Interviewer: What chemical problem does this site pose?

Designer: The target, the tRNA-modification protein TsaB from Spirochaetota, presents the edge of a β-strand beside leucine-bearing helices. A binder has to satisfy backbone hydrogen bonds while fitting side chains against the nearby hydrophobic surface. Every structure here, and every gain, loss or tie, is a computed estimate rather than a measurement.

Interviewer: The target sequence is: MNVLALETSGRVISLALKTENQSLELTVNRGFKHVETLMPSVDALMKLADIKPGELNLVACSAGPGSFTALRIGMSTAKGIAKGALCLLKAVPTLPLLASGREHWPGIVVPVMDARKNRVYIAAFKNGRRIREDSDSVLEDFLNSLPTDEKILVTGPDAEISAGYNGVTIDPLAAAGRGLALAEKAEKALEENGPDPADLGPLYLRLSEAEVALEAAE

The starting nanobody, numbered sequentially, is: QVKLQQSGGGLVQPGGSLRLSCAASESLSIFSKMGWYRQAPGNQRELVATISSDGSTNYADSVKGRFTISRDNAKNTVYLQMNNLEPGDTAVYYCNLVEPLSDVIKISYWGQGTQVTVSS

Modelled complex:
């Protein structure tokens, strides 16, 4: 199966093209220039892999939470590619994606993203299983809600905001791209739950119109 | 086009040794980081070992002292020497080579995977 993954939930774009024989992951850190960066990067990745659009079987994207504008660009691009290539679409929630590959940590894995206004998108996992739901929270309040006898590994693109909190270890691979992990999780989700509809929209943790409108204005 | 070819896996008894190889179609000098990851069933890929362009190495705690990453620039090959293997080391092992295309753009190449099975 040939899977194209577009991980665009934050500032860094991480793209992957996964085939039976090998995989490529392209990471682009040009800040929030996703409109002008994403499709040229997809084209470059497809060329490097020698994969034509008609050979794609699945396009995967991040569902959120994350930068509202970046997620909309990524999801709209994924939908457009899937429609043009006549292939399947699957979106993957961002916080479980960020936590992936850390199942060996003996304590609690905490994926974190800056949600602005001194808040974070955050969740908690132990032994690969969720122990706290995705939330929009104050970082200190969330960390204080966790069992005090557990070692905490913070990961994700903004993990450094947790520096200086007691009992916290920052994942040395916190900023590593998740494009290939997205491809792998999307394949598994496709097998288990089938494809997503063509009109899929992002996951929002902030439900007020005022908060959604403010994030979109940025 | 960078292509990676892995070899060297297989079945081994606990306490045994294996050496994994990852041959690149390009000079290793173009890569800023080279490494090995592994994936057990039901899990995502996890880091095992890396070697940077300057020769510095990093290891997962679970393999320190048992595994050694190395490279041969003349053969464009990265190695993982695995000693004192345990059943918990059973996984598909993937090599990963990272090429910086610019200050802000990186491309990672992943090998096809090699099965390592440790069973009594």
């Amino acid at each position: 199966m040939n899977v194209l993954a577009l991980e665009t939930s934050g500032r860094v774009i991480s793209l992957a093209l996964k085939t039976e024989n090998q995989s490529l992951e392209l990471t682009v850190n040009r800040g929030f220039k996703h409109v002008e960066t994403l499709m040229p990067s997809v084209d470059a990745l497809m060329k490097l892999a020698d994969i034509k659009p008609g050979e794609l079987n699945l396009v995967a994207c991040s569902a959120g939470p994350g930068s509202f504008t970046a997620l909309r660009i990524g999801m709209s691009t994924a939908k457009g590619i899937a429609k043009g290539a006549l292939c399947l679409l699957k979106a993957v929630p961002t916080l479980p994606l960020l936590a992936s590959g850390r199942e060996h940590w003996p304590g609690i894995v905490v994926p974190v993203m800056d949600a602005r206004k001194n808040r974070v998108y955050i969740a908690a996992f132990k032994n690969g299983r969720r122990i706290r739901e995705d939330s929009d929270s104050v970082l200190e309040d969330f960390l204080n809600s966790l069992p005090t006898d557990e070692k905490i590994l913070v990961t994700g693109p903004d993990a450094e905001i947790s520096a200086g909190y007691n009992g916290v270890t920052i994942d040395p691979l916190a900023a590593a791209g998740r494009g290939l992990a997205l491809a792998e999780k999307a394949e598994k989700a496709l097998e288990e739950n089938g494809p997503d509809p063509a009109d899929l929209g992002p996951l929002y943790l902030r439900l007020s119109e005022a908060e959604v409108a403010l994030e979109a204005a940025e | 086009q960078v292509k990676l070819q892995q070899s060297g896996g297989g079945l081994v008894q606990p306490g045994g040794s294996l050496r994994l190889s990852c041959a690149a179609s390009e000079s290793l000098s173009i890569f800023s980081k080279m490494g090995w990851y592994r994936q057990a069933p039901g899990n995502q890929r996890e880091l095992v070992a890396t070697i940077s362009s300057d020769g510095s190495t990093n290891y997962a705690d679970s393999v320190k002292g048992r595994f050694t990453i190395s490279r041969d620039n003349a053969k464009n090959t990265v190695y993982l020497q695995m000693n004192n293997l345990e059943p918990g080391d059973t996984a598909v092992y993937y090599c990963n080579l990272v090429e910086p295309l610019s200050d802000v753009i990186k491309i990672s190449y992943w090998g096809q995977g090699t099965q390592v099975t440790v069973s009594s």

How do they meet?

Designer: The binder's CDR3 and framework Trp110 run antiparallel to target residues Ser23 through Asn29, while other framework residues reach neighboring helices and loops. Each mutant alters the best binder so far, called the template.

Interviewer: Take Val104 to Asp with Ile107 to Leu, both in CDR3. Val104 pairs backbones with target Asn29 and touches Asn29 and Arg30; Ile107 contacts target Leu24, Leu26 and Leu48. Tighter, looser or the same?

Designer: Much looser, by prediction, with no reliable binding pose. Added charge and altered branching may together unsettle the strand, but their effects can't be separated.

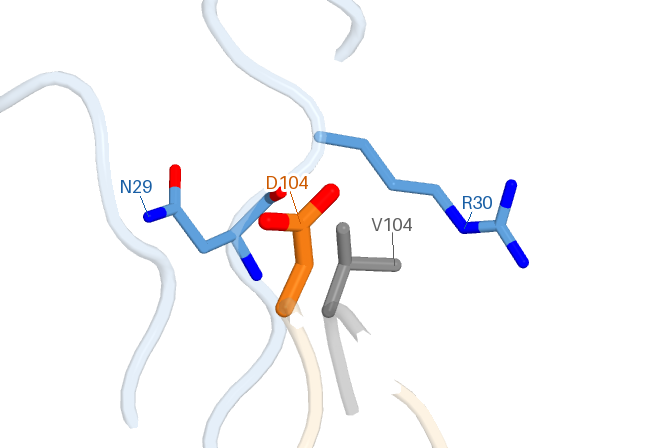
Val104 to Asp, overlaid on the template's pose near target Asn29 and Arg30, with the old side chain gray, the new orange and target residues blue. Throughout, dashed lines are the polar contacts of just the one model drawn; some don't hold up in repeat predictions, and the text doesn't count them.

Interviewer: Leu101 to Ile with Ile105 to Leu, also in CDR3? Leu101 grazes target Leu26, and Ile105 rests on target Val28. What's the effect?

Designer: Negative, and strongly so in the prediction. No convincing complex forms. Both swaps preserve size and hydrophobicity, so shape may matter: isoleucine branches at the β-carbon, leucine one carbon further out.

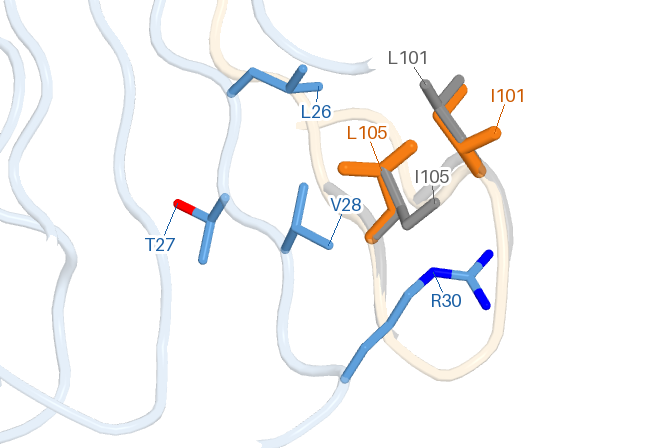
Leu101 to Ile and Ile105 to Leu, overlaid near target Leu26 and Val28.

Interviewer: Does Ile105 to Arg with Ile107 to Val improve recognition? These are the residues touching target Val28 and the three leucines.

Designer: No, predicted recognition worsens sharply, and the pose becomes uncertain. Arginine brings charge to a hydrophobic contact and valine shortens the reach toward the leucines; either could be costly.

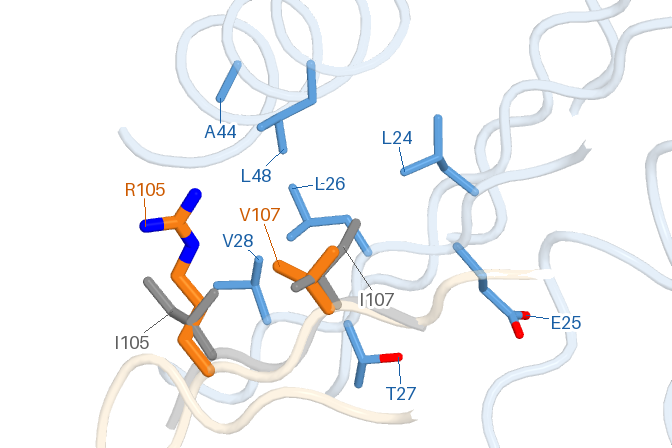
Ile105 to Arg and Ile107 to Val, overlaid near target Leu26, Val28 and Leu48.

Interviewer: Ile30, in CDR1, has no lasting target contact. Ser108, in CDR3, pairs backbones with target Glu25 and packs against it. True or false: Ile30 to Arg with Ser108 to Gly would outperform the template.

Designer: True, it is predicted to, and it becomes the template. Gly108 keeps the backbone bond without the packing, Arg30 stays off the target, and binder Val2 gains a backbone hydrogen bond to target Gln22. Glycine may let the strand settle differently, though neither mutation is isolated. In this template, Ile105 also reaches target Leu26, while Ile107 no longer touches Leu24.

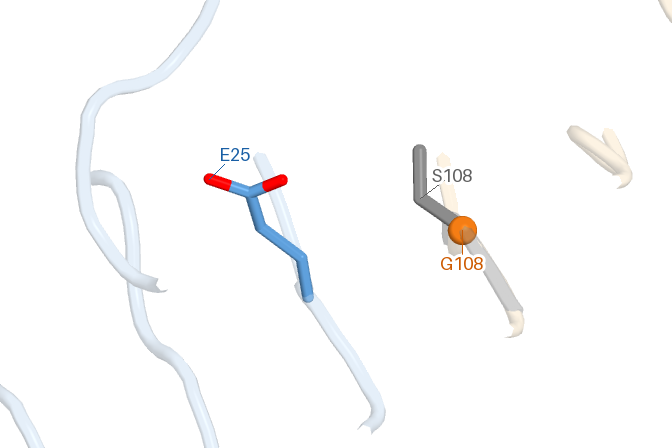
Ser108 to Gly beside target Glu25.

Interviewer: Were this template to carry Val104 to Asp and Ile107 to Leu, how would it fare? Val104 now contacts target Asn29, and Ile107 target Leu26 and Leu48.

Designer: Likely far worse, again without a dependable pose. Arg30 and Gly108 apparently aren't enough for the binder to accommodate this pair.

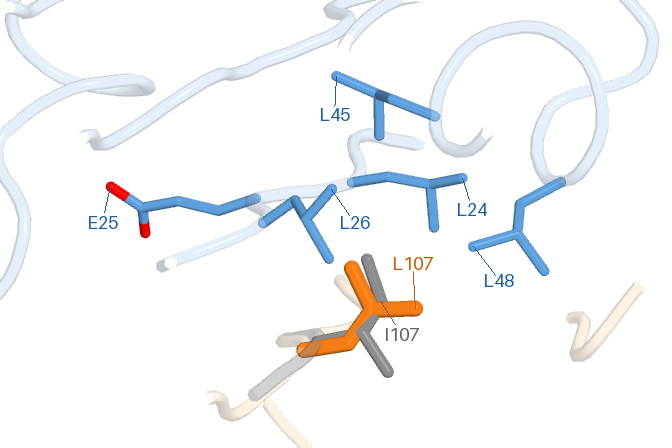
Ile107 to Leu, overlaid near target Leu26 and Leu48.

Interviewer: I'm deciding whether to order Pro100 to Gln with Val104 to Asp. Pro100, in CDR3, makes no steady contact, while Val104 pairs with target Asn29. Better or worse?

Designer: Worse; predicted binding drops steeply, and no pose is well defined. Losing proline's rigidity and valine's strand preference together might leave this version of the loop too mobile.

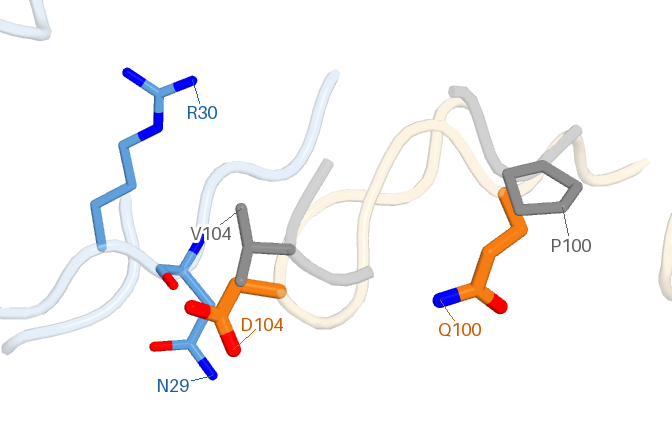
Pro100 to Gln and Val104 to Asp, overlaid near target Asn29 and Arg30.

Interviewer: Give a verdict on Val104 to Ala with Lys106 to Arg. Their backbones bond to target Asn29 and Thr27, respectively.

Designer: About the same, as modelled, so the template stays. Both bonds survive, and Ala104 touches target Arg30. Binder Glu46 gains contact with target Gly101, while Val2 loses its bond to target Gln22. Backbone pairing needs no particular side chain, which may explain the tolerance.

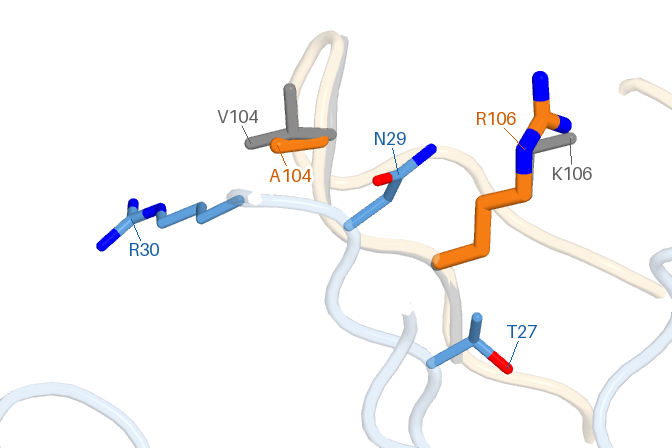
Val104 to Ala and Lys106 to Arg beside target Thr27, Asn29 and Arg30.

Interviewer: What's the effect of Leu101 to Tyr with Ile107 to Phe? Leu101 just brushes target Leu26, and Ile107 sits against Leu26 and Leu48.

Designer: Strongly negative in the prediction, with no trustworthy pose. Aromatic rings are hydrophobic but broad and rigid, and one or both may crowd the space around target Leu26.

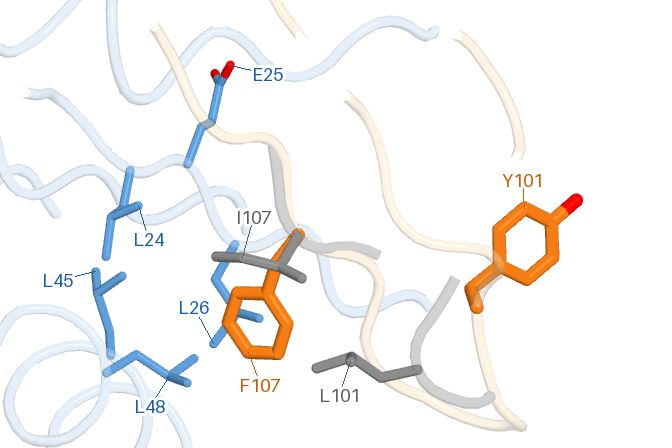
Leu101 to Tyr and Ile107 to Phe, overlaid near target Leu26 and Leu48.

Interviewer: Does Ile105 to Val with Ile107 to Leu improve recognition? Ile105 covers target Leu26 and Val28, and Ile107 covers Leu26 and Leu48.

Designer: No, predicted recognition worsens. Both replacements keep those partners; binder Glu46 picks up target Gly101, and Val2's bond to target Gln22 disappears. Valine has one carbon fewer and may fill the space less well, but the contacts don't settle the cause.

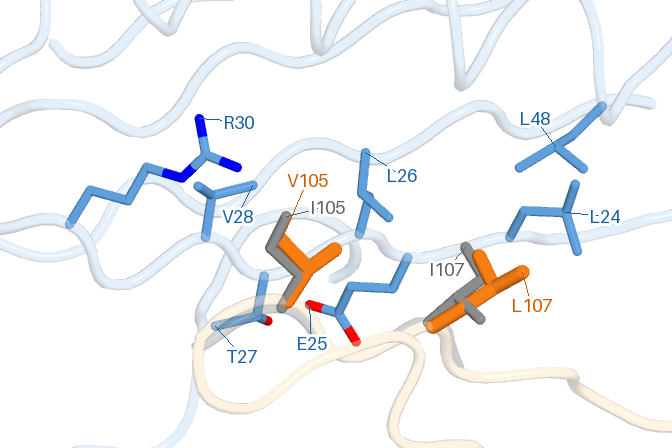
Ile105 to Val and Ile107 to Leu beside target Leu26, Val28 and Leu48.

Interviewer: True or false: Leu101 to Phe with Ile105 to Leu would outperform the template. Leu101 skims target Leu26, while Ile105 lies on Leu26 and Val28.

Designer: False, it is expected to underperform badly, and the model can't place it with confidence. Leucine at 105 again accompanies a lost pose, perhaps because it favors strands less than isoleucine, but position 101 changes both times.

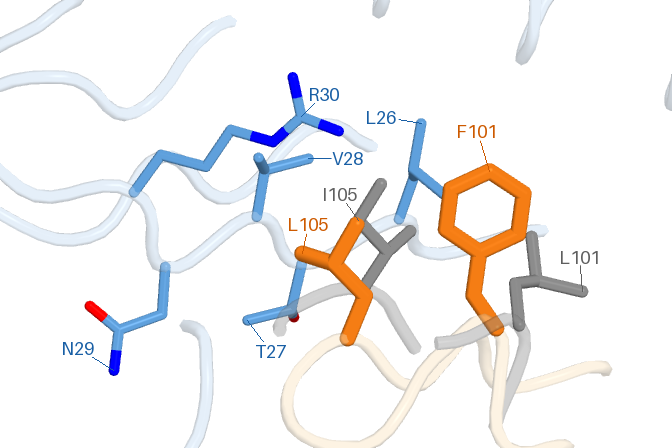
Leu101 to Phe and Ile105 to Leu, overlaid near target Leu26 and Val28.

Interviewer: How would Ile105 to Arg with Lys106 to Leu fare? Ile105 touches target Leu26 and Val28, and Lys106 pairs backbones with target Thr27.

Designer: Likely far worse than the template, with no settled pose. Side chains alternate faces along a strand, so this plausibly puts charge on the hydrophobic face and a greasy group on the more polar one.

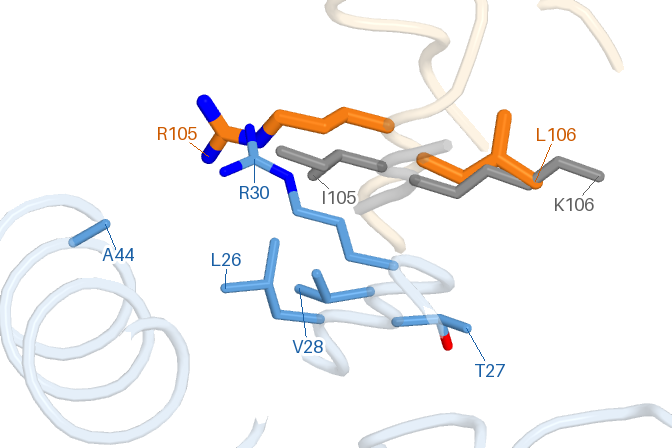
Ile105 to Arg and Lys106 to Leu, overlaid near target Leu26, Thr27 and Val28.

Interviewer: Should I order Leu101 to Thr with Tyr109 to Glu? Leu101 only glances off target Leu26, and Tyr109, in CDR3, leans on target Leu24.

Designer: Predicted binding is much worse, and no credible pose emerges. Glutamate would replace a ring covering a leucine with a charge that prefers water. Leu101 might also support the loop's shape despite its slight contact.

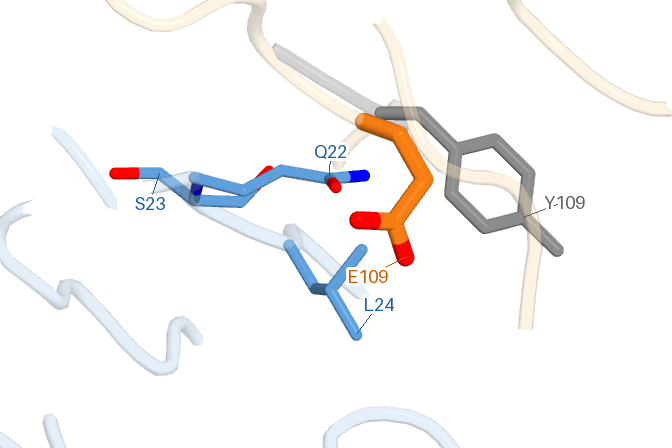
Tyr109 to Glu, overlaid near target Ser23 and Leu24.

Interviewer: Lys106 to Ser with Ile107 to Leu? Lys106 bonds through its backbone to target Thr27, and Ile107 meets target Leu26 and Leu48. Tighter, looser or the same?

Designer: Tighter, by prediction, and this becomes the template. Ser106 and Leu107 keep the same partners, so the contacts don't explain the gain. Leu107 appeared in losing mutants earlier, which suggests its fit depends on its neighbors. A small serine might let the strand adjust, but the credit belongs to the pair.

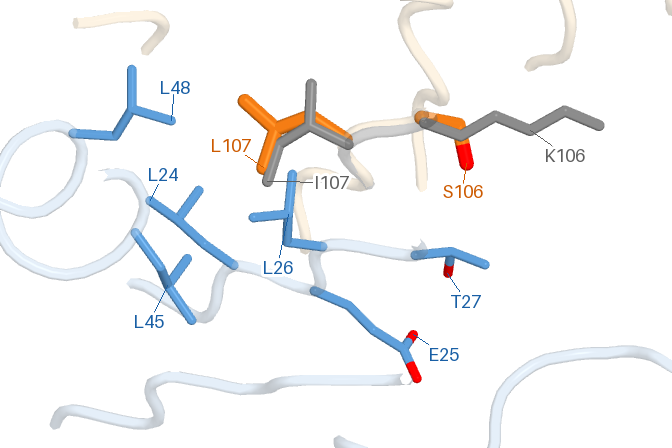
Lys106 to Ser and Ile107 to Leu beside target Leu26, Thr27 and Leu48.

Interviewer: What's the effect of Glu99 to Leu with Val104 to Asp? Glu99, in CDR3, has no regular contact. Val104 pairs with target Asn29 and touches Asn29 and Arg30.

Designer: Neutral, as computed, so the template stands. Leu99 stays off the target. Asp104 keeps the backbone bond and touches target Arg30, and binder Leu4 gains a backbone bond to target Gln22. Aspartate is tolerated here, perhaps thanks to Leu99 or the new template.

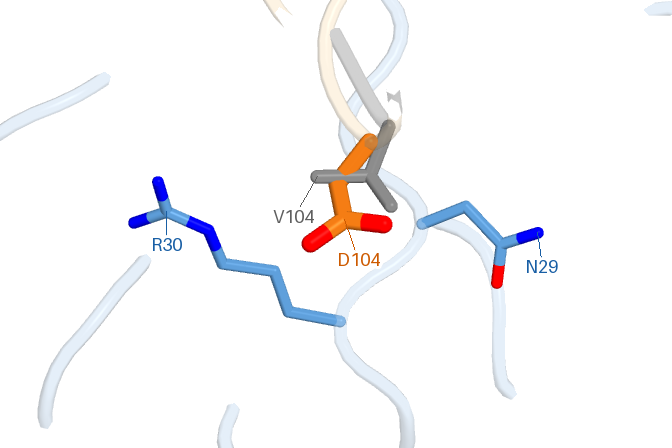
Val104 to Asp beside target Asn29 and Arg30.

Interviewer: Does Lys33 to Glu, in CDR1, with Glu99 to Leu improve recognition? Neither original residue consistently touches the target.

Designer: No; predicted recognition is essentially unaffected, and the template stays. Neither replacement makes steady contact, which probably explains why even a charge reversal matters so little.

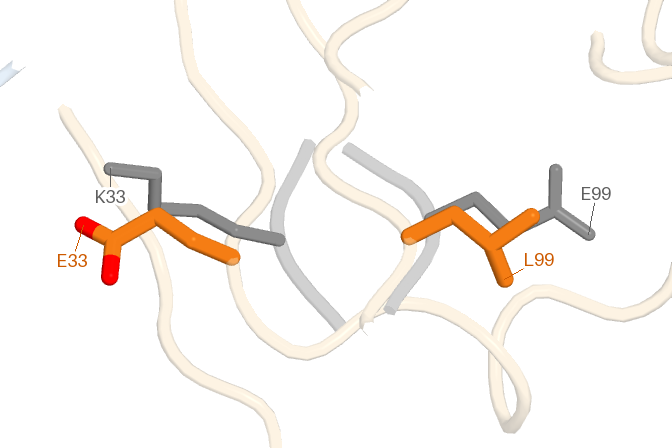
Lys33 to Glu and Glu99 to Leu, with no target residue close enough to draw.

Interviewer: True or false: Pro100 to Gln with Val104 to Asp would outperform this template. Pro100 still lacks steady contact, and Val104 meets target Asn29 and Arg30.

Designer: False, the two are predicted to tie. Gln100 stays off the target, while Asp104 keeps its backbone bond and forms a salt bridge with target Arg30. Binder Leu4 bonds to target Gln22, and binder Asn43 touches target Glu103. The bridge may only repay the cost of shedding water. This pair lost its pose before Ser106 and Leu107 arrived, suggesting they make the interface more forgiving.

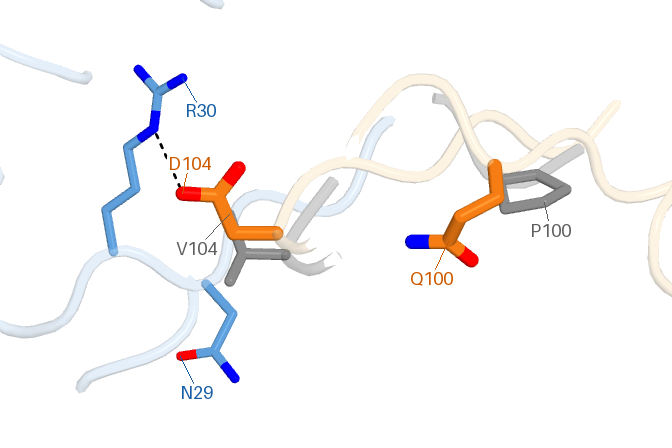
Pro100 to Gln and Val104 to Asp beside target Asn29 and Arg30.

Interviewer: Which design comes out best overall?

Designer: The one carrying Ile30 to Arg, Lys106 to Ser, Ile107 to Leu and Ser108 to Gly. It has a confidently modelled interface and is predicted to bind far better than the start.

Its sequence is: QVKLQQSGGGLVQPGGSLRLSCAASESLSRFSKMGWYRQAPGNQRELVATISSDGSTNYADSVKGRFTISRDNAKNTVYLQMNNLEPGDTAVYYCNLVEPLSDVISLGYWGQGTQVTVSS

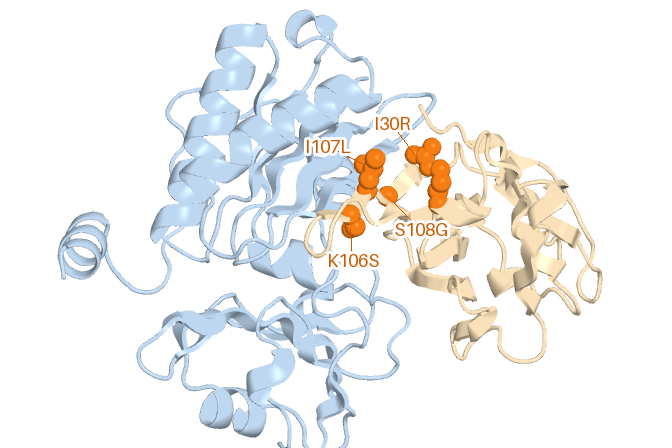
The final complex, with the target pale blue, the binder pale orange and side chains differing from the start as orange spheres.

Interviewer: So what does this target want from a binder?

Designer: The predictions favor a strand whose positions 104, 106, 108 and 110 pair backbones with target Asn29, Thr27, Glu25 and Ser23. Small residues suit 106 and 108, and 104 accepts valine, alanine or, in the right context, aspartate.

Between them, they favor hydrophobic side chains: Ile105 on target Leu26 and Val28, Leu107 on Leu26 and Leu48 when accompanied by Ser106, and Tyr109 on Leu24.

The framework supplies further contacts, none tested by mutation. Binder Arg45 forms a salt bridge with target Glu184, Glu46 hydrogen-bonds to target His104, and Leu47 and Trp110 cover target Leu173 and Leu180, respectively.

The predictions argue against charge at 105 or 109, an aromatic ring at 107, and replacing Leu101 or Ile105 even conservatively. All those warnings come from paired mutations, so no single substitution is proven responsible.